The target is a gamma-glutamylcyclotransferase family protein from Hyphomicrobiales.

Target sequence: MRIFAFGTLKKGYALHDEGLSDAEFLGNYRTVQRFPMLIAGSWFAPMMLDAPGKGLRVKGELYNIAESKLPLLDALESVGSPGHFRKSIQVCRDDGSETGWAFAFLKSPDLAIPVHSGYLDEYTDGRFVPPWERQK

Starting nanobody (VHH), numbered sequentially along the chain: QLQLVESGGGLVQAGGSLRLSCTASGSAWILGWFRQGPGKEREFVAVIKTDDGITYYVDSVKGRFTISRDNAKNTLYLQMNSLKSEDTAVYYCAALRIGQYYGTYWGKGTRVTVSS

Predicted starting complex, target first:
């Protein structure tokens, strides 16, 4: 299965070690469609919103995983909570080559409150507060 | 200090039930169960997130297995119903992200054998 990591699942970011550190890296890709991707919420999360056609073509990393690992990635990305989705999207290399389908983790626009950035084509923000560091 | 201590494995007839327990002292982000069958790699079975209680299962056990947690006893459970011969494995309790420490922590495992 192919996973497009644009946010915290990317190498060097908060969820990568649990999610994709043992996955086969396939290269750097971009979304074919534009998506609103921004820093939002109380924890400064990178959110790619389920509103294709707005925003920018988003850069990310493409990985191959075993199908049996997919529910663990859903757990890491809270798929099953309202407004959290795993969706199949088209990605390609910067020159448009190697276009194909991959899963990405998108959010409802309703979750992007408050907003801390404009639309981004690449996640490099350092403010994300991971779940294990949050106070109750 | 995290300690993962599993129990509840044994021999059971196909169609039967077992409940696995794991005492999981300490704080972890995600708790769960993995299993390793004869000649197979260790595979994901089920997890529960400690922040919201949402559960996730591998497709082959959905509707038959239930993961749950008793916070008062610091105990993770796996209720296994309608057992099949393909469920025969060593079952491992697992914890992801314990306090500020990285990585996945494993118990020693408990053996489940499902006879036909």
């Amino acid at each position: 299965m192919r996973i497009f990591a644009f946010g915290t699942l990317k190498k060097g970011y908060a969820l990568h070690d649990e999610g994709l550190s043992d996955a086969e890296f396939l290269g750097n890709y971009r979304t074919v469609q534009r998506f609103p991707m921004l820093i939002a919420g109380s924890w400064f999360a990178p959110m790619m919103l389920d509103a294709p056609g707005k925003g920018l073509r988003v850069k990310g990393e493409l990985y191959n995983i075993a199908e049996s690992k997919l529910p663990l990635l859903d757990a890491l990305e809270s798929v099953g909570s309202p407004g959290h989705f795993r969706k199949s999207i088209q990605v390609c290399r910067d020159d448009g080559s190697e276009t194909g389908w991959a899963f990405a983790f998108l959010k409802s626009p309703d979750l992007a409150i408050p907003v801390h950035s404009g639309y981004l084509d690449e996640y490099t923000d350092g403010r994300f507060v991971p779940p294990w560091e949050r106070q109750k | 200090q995290l300690q993962l201590v599993e129990s509840g494995g044994g021999l059971v007839q196909a169609g039967g039930s077992l409940r696995l327990s794991c005492t999981a002292s300490g704080s972890a982000w995600i708790l769960g169960w993995f299993r390793q069958g004869p000649g197979k790699e260790r595979e994901f079975v089920a997890v529960i997130k400690t922040d919201d209680g949402i559960t996730y299962y591998v497709d082959s056990v959905k509707g038959r297995f239930t993961i749950s947690r008793d916070n008062a006893k610091n105990t993770l459970y796996l209720q296994m119903n309608s057992l099949k011969s393909e469920d025969t494995a060593v079952y491992y309790c697992a914890a992801l992200r314990i306090g500020q420490y990285y990585g996945t922590y494993w118990g020693k495992g408990t053996r489940v054998t499902v006879s036909s």

All structures here, and all judgments of whether a change strengthens or weakens binding, are computed rather than measured.

## Variant 1: I54R

Binder I54 only grazes S81, in a loop of the target. I54R is expected to improve binding greatly, and this variant becomes the current lead. The arginine rests against target S81 and hydrogen bonds to it and to the backbone of G80. A long side chain tipped with donors probably suits this polar loop, to which isoleucine's side chain can offer no hydrogen bond.

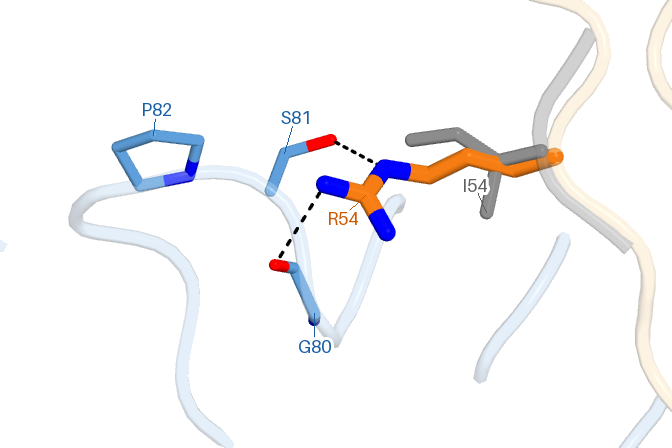
I54R beside target G80, S81 and P82, with the old side chain in gray, the new one in orange and target residues in blue. In every panel, a dashed line is a polar contact in that particular model; the text goes by what most predictions agree on, which may be fewer bonds.

## Variant 2: Y56N

Binder Y56 lies against the target's helical P71, D74 and A75 and hydrogen bonds to the V79 backbone. When Y56N is introduced into the current lead, predicted binding declines sharply. The model cannot place this variant reliably, so its contacts are unknown. Asparagine is plausibly too short to cover the helix and reach the loop beyond it.

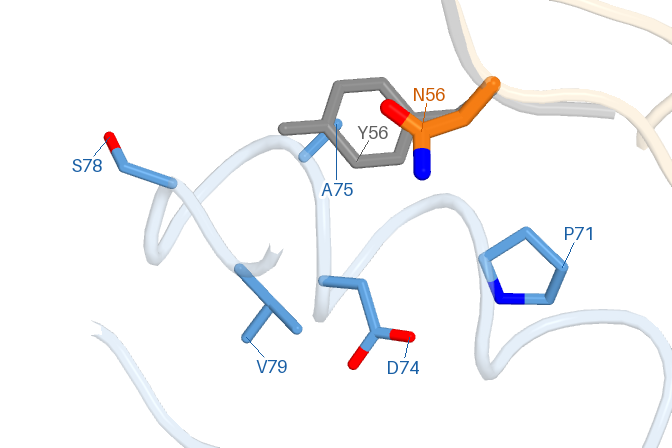
Y56N with target P71, D74, A75, S78 and V79.

## Variant 3: R97Y

Binder R97 contacts target E18 and W132, forming a salt bridge with the glutamate. With R97Y, the binder is predicted to underperform the current lead by a wide margin. The tyrosine finds no lasting contact with the target. The lost charge pairing may contribute, or a rigid ring may simply fit this spot poorly.

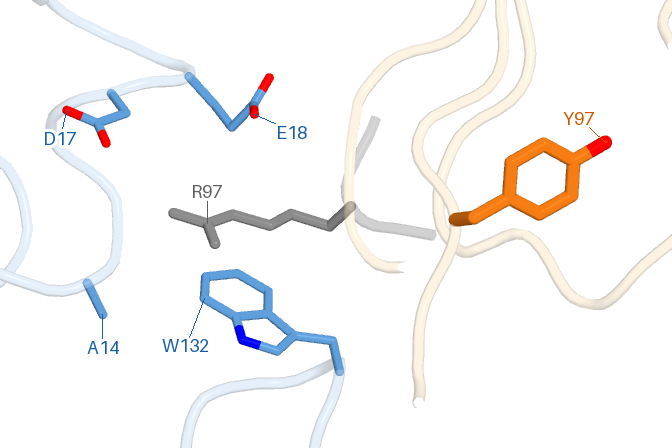
R97Y with target A14, D17, E18 and W132.

## Variant 4: W29Y

Binder W29 sits against a hydrophobic patch formed by target L15, L76, P131 and W132. In the model, the W29Y variant engages the target far less strongly than the current lead does. Tyrosine keeps P131 and W132 but loses the leucines, suggesting that its smaller, more polar ring cannot span the patch.

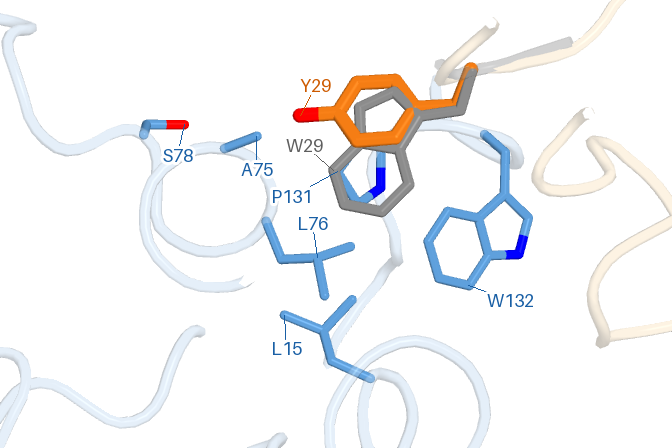
W29Y with target L15, A75, L76, S78, P131 and W132.

## Variant 5: R97W and G103N

Binder R97 pairs with target E18 and leans on W132, while binder G103 just brushes E18. Together, R97W and G103N are expected to weaken binding greatly. The tryptophan meets target E18, L76 and W132 without a salt bridge, and the asparagine remains marginal at E18. Another poorly suited ring at 97 is a plausible cause, though neither substitution is tested alone.

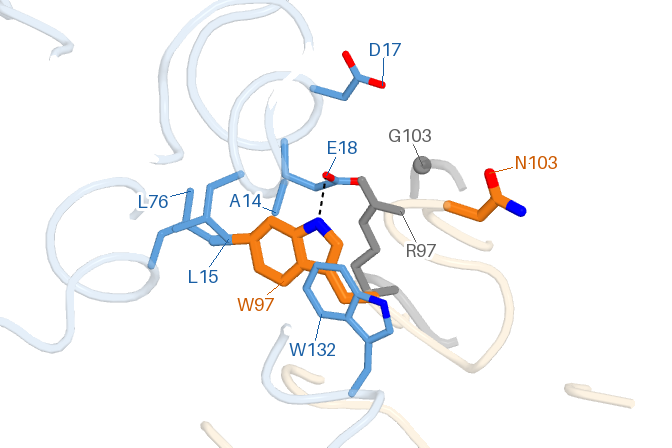
R97W and G103N with target A14, L15, D17, E18, L76 and W132.

## Variant 6: L96N

Binder L96 rests against target E18. When L96N enters the current lead, modelled binding declines. Asparagine still touches E18, so the contacts do not explain the loss. Leucine's nonpolar bulk may fill the space better or support the binder's own loop.

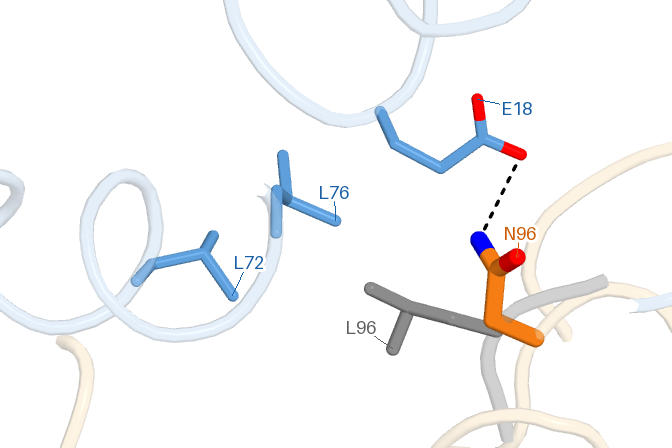
L96N with target E18, L72 and L76.

## Variant 7: K49M

Binder K49 lies along target A75 and hydrogen bonds to its backbone and to S78. Carrying K49M, the binder is predicted to fall far short of the current lead. Methionine preserves the contact with A75 but makes no hydrogen bonds. Because the two side chains are similar in size, the loss points to lysine's amino group as the important part.

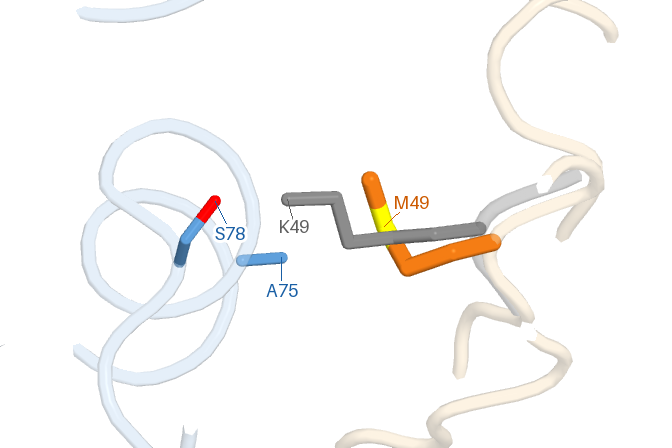
K49M with target A75 and S78.

## Variant 8: K49P and R97S

Binder K49 bonds to target A75 and S78, and binder R97 contacts target E18 and W132. The variant with K49P and R97S is computed to engage the target much less strongly than the current lead does. Proline has no stable contact, whereas serine hydrogen bonds to E18 and touches W132. Given K49M, losing the lysine could be enough, and proline may also distort the strand. The serine's own effect cannot be separated.

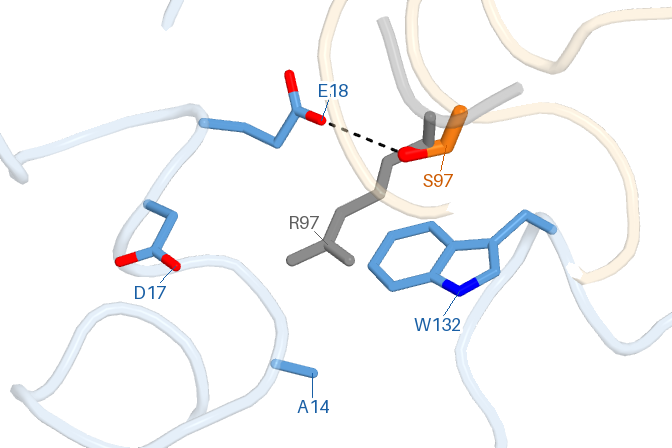
R97S with target A14, D17, E18 and W132.

## Variant 9: W29V

The ring system of binder W29 spans target L15, L76, P131 and W132. W29V is expected to weaken binding severely. Valine makes no sustained contact, probably because it is too short to reach the patch. Elsewhere, binder Y102 gains a hydrogen bond to target E18 and binder R54 no longer nestles against target S81, hinting at a wider shift in the interface.

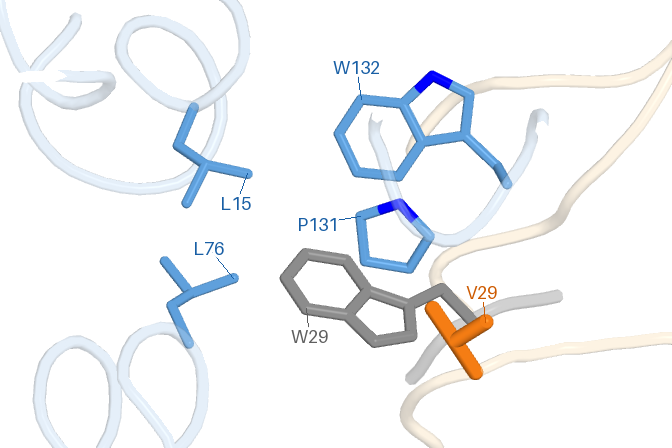
W29V with target L15, L76, P131 and W132.

## Variant 10: W29Y and R54K

Binder W29 covers the hydrophobic patch, and binder R54 bonds to target G80 and S81. When W29Y and R54K are introduced into the current lead, predicted binding drops steeply. Tyrosine again reaches only target P131 and W132, while lysine touches S81 without hydrogen bonding. W29Y is very costly by itself, so this says little about lysine at 54.

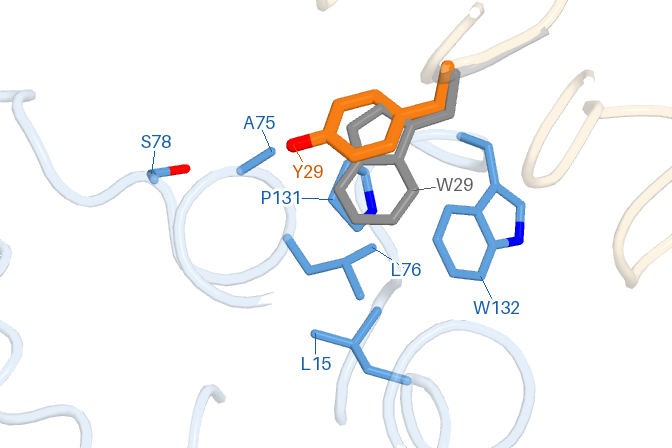
W29Y with target L15, A75, L76, S78, P131 and W132.

## Variant 11: D52T and R54Y

Binder D52 skims target S81, on the loop where binder R54 forms its hydrogen bonds. With D52T and R54Y, the binder greatly underperforms the current lead in the model. Threonine holds no contact, while tyrosine settles on target A75 and S78 and bonds to the V79 backbone.

The neighbors change too. Binder Y56 trades its hydrogen bond to target V79 for one to D74. Binder K49 gives up packing against target A75 and gains packing and a backbone bond at L76, and binder F44 loses target L72. The new ring may be displacing well-placed residues, although D52T could share the responsibility.

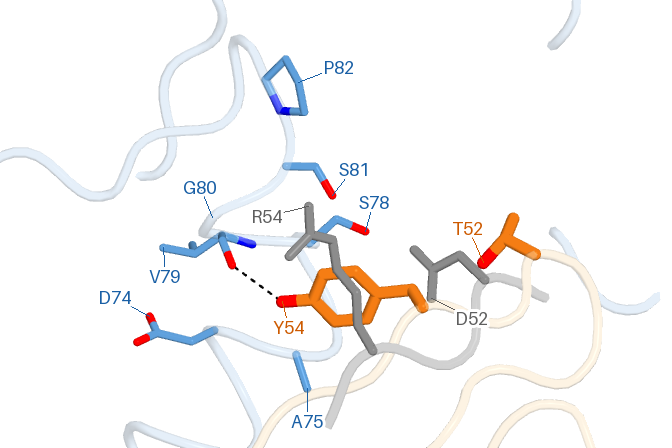
R54Y and D52T with target D74, A75, S78, V79, G80, S81 and P82.

## Variant 12: W29F and R54Q

Binder W29 reaches across the whole hydrophobic patch, while binder R54 holds target G80 and S81. The variant with W29F and R54Q is predicted to engage the target far more weakly than the current lead does. Phenylalanine retains only target P131, and glutamine only a hydrogen bond to S81. Either loss could matter, but an aromatic ring alone does not appear to reproduce tryptophan's coverage.

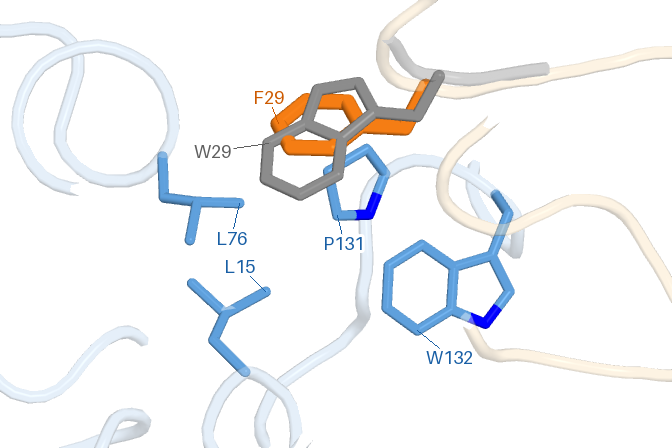
W29F with target L15, L76, P131 and W132.

## Variant 13: W29L

Here leucine replaces binder W29, the partner of target L15, L76, P131 and W132. W29L is expected to weaken binding greatly. Only the P131 contact survives. Alongside the other substitutions at 29, this suggests that the patch needs the broad, flat surface of an indole as well as hydrophobicity.

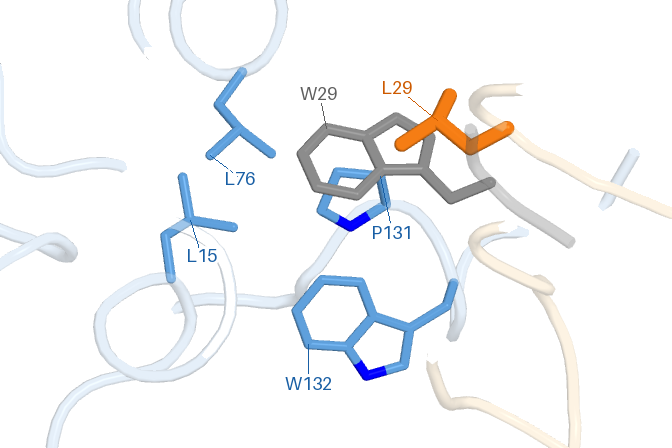
W29L with target L15, L76, P131 and W132.

## Variant 14: R54S

Binder R54 lies against target S81 and bonds to it and to the G80 backbone. When R54S is made in the current lead, computed binding declines. Serine makes no consistent contact. It can form hydrogen bonds, but probably lacks the length to reach this loop.

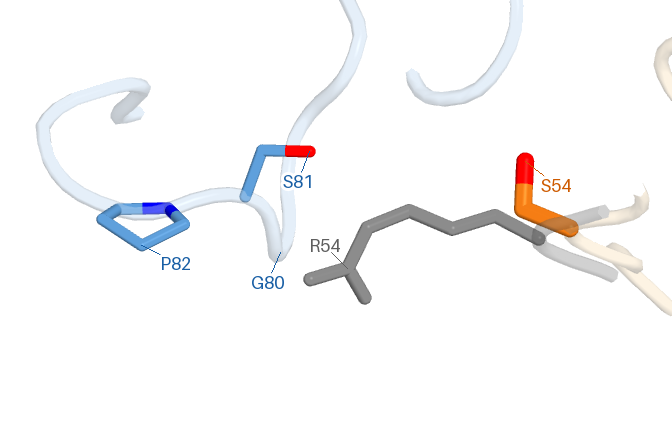
R54S with target G80, S81 and P82.

## Variant 15: G99P and Y102T

Binder G99 and Y102 make only glancing contact with target W132 and D17, respectively. With G99P and Y102T, the binder is predicted to outperform the current lead, and both are carried forward alongside I54R. Neither new residue has a persistent target contact, so direct contacts do not account for the gain. Proline may stiffen the binder's CDR3 loop in a useful shape, but neither substitution can be credited alone.

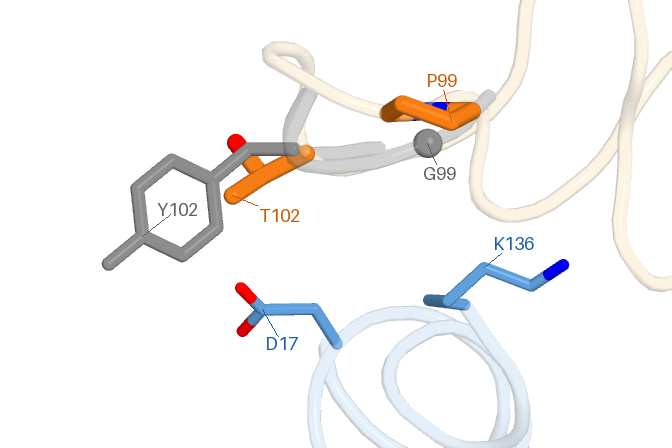
Y102T and G99P with target D17 and K136.

## Variant 16: R97G

In the updated lead, binder R97 still contacts target W132 and forms its salt bridge with E18. The R97G variant is modelled as engaging the target more strongly than the current lead does, and it is kept. Glycine only brushes E18 and W132, so the salt bridge appears dispensable in this setting. Glycine's small size and backbone freedom may let the loop settle better. It is tested only alongside binder P99 and T102, and its benefit may depend on them.

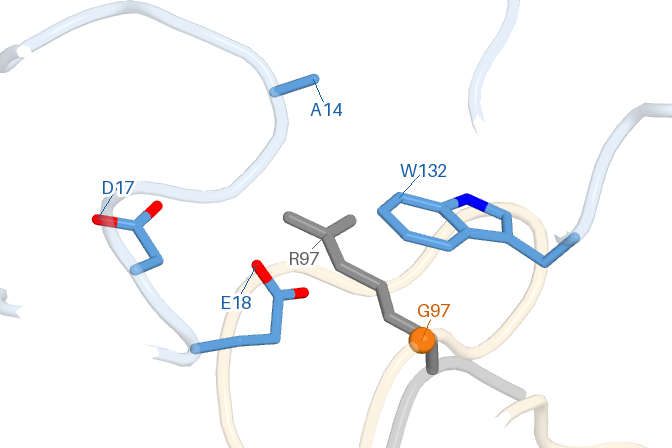
R97G with target A14, D17, E18 and W132.

## The final design and what the predictions favor

The best design overall carries I54R, R97G, G99P and Y102T, and is predicted to bind far better than the start.

Final sequence: QLQLVESGGGLVQAGGSLRLSCTASGSAWILGWFRQGPGKEREFVAVIKTDDGRTYYVDSVKGRFTISRDNAKNTLYLQMNSLKSEDTAVYYCAALGIPQYTGTYWGKGTRVTVSS

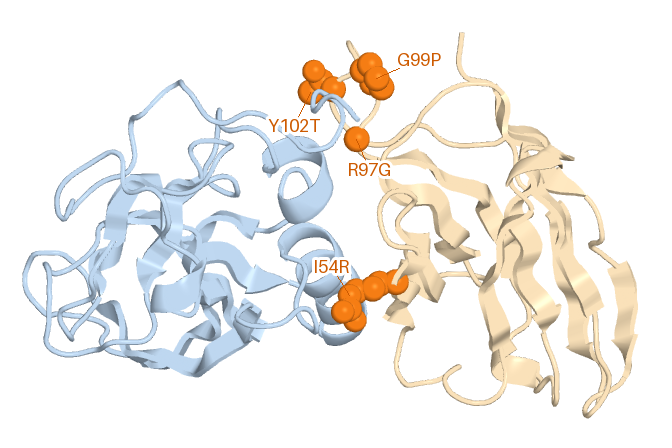
The final complex, with the target in pale blue, the binder in pale orange and side chains that differ from the start as orange spheres.

The interface is modelled with confidence. Binder P99 now rests on target W132, and binder T102 on target D17. Binder R54 keeps its hold on target S81, though the G80 bond is no longer seen. Binder I30, F34, F44 and V58 line the target's helical S68, P71, L72 and A75. Binder D59 sits near the like-charged target E67, a possible repulsion that no variant tests.

The predictions favor an interface carried by binder positions 29, 49, 54 and 56. Tryptophan at 29 spans target L15, L76, P131 and W132. Lysine at 49 donates hydrogen bonds to target A75 and S78, arginine at 54 reaches the target's S81 loop, and tyrosine at 56 links the target's helix to its V79 backbone. In the binder's CDR3, they prefer leucine to asparagine at 96, and glycine at 97 in the company of P99 and T102. They disfavor smaller side chains at 29 or 56, loss of the amino group at 49, a short or nonpolar residue at 54, and bulky aromatic rings at 97.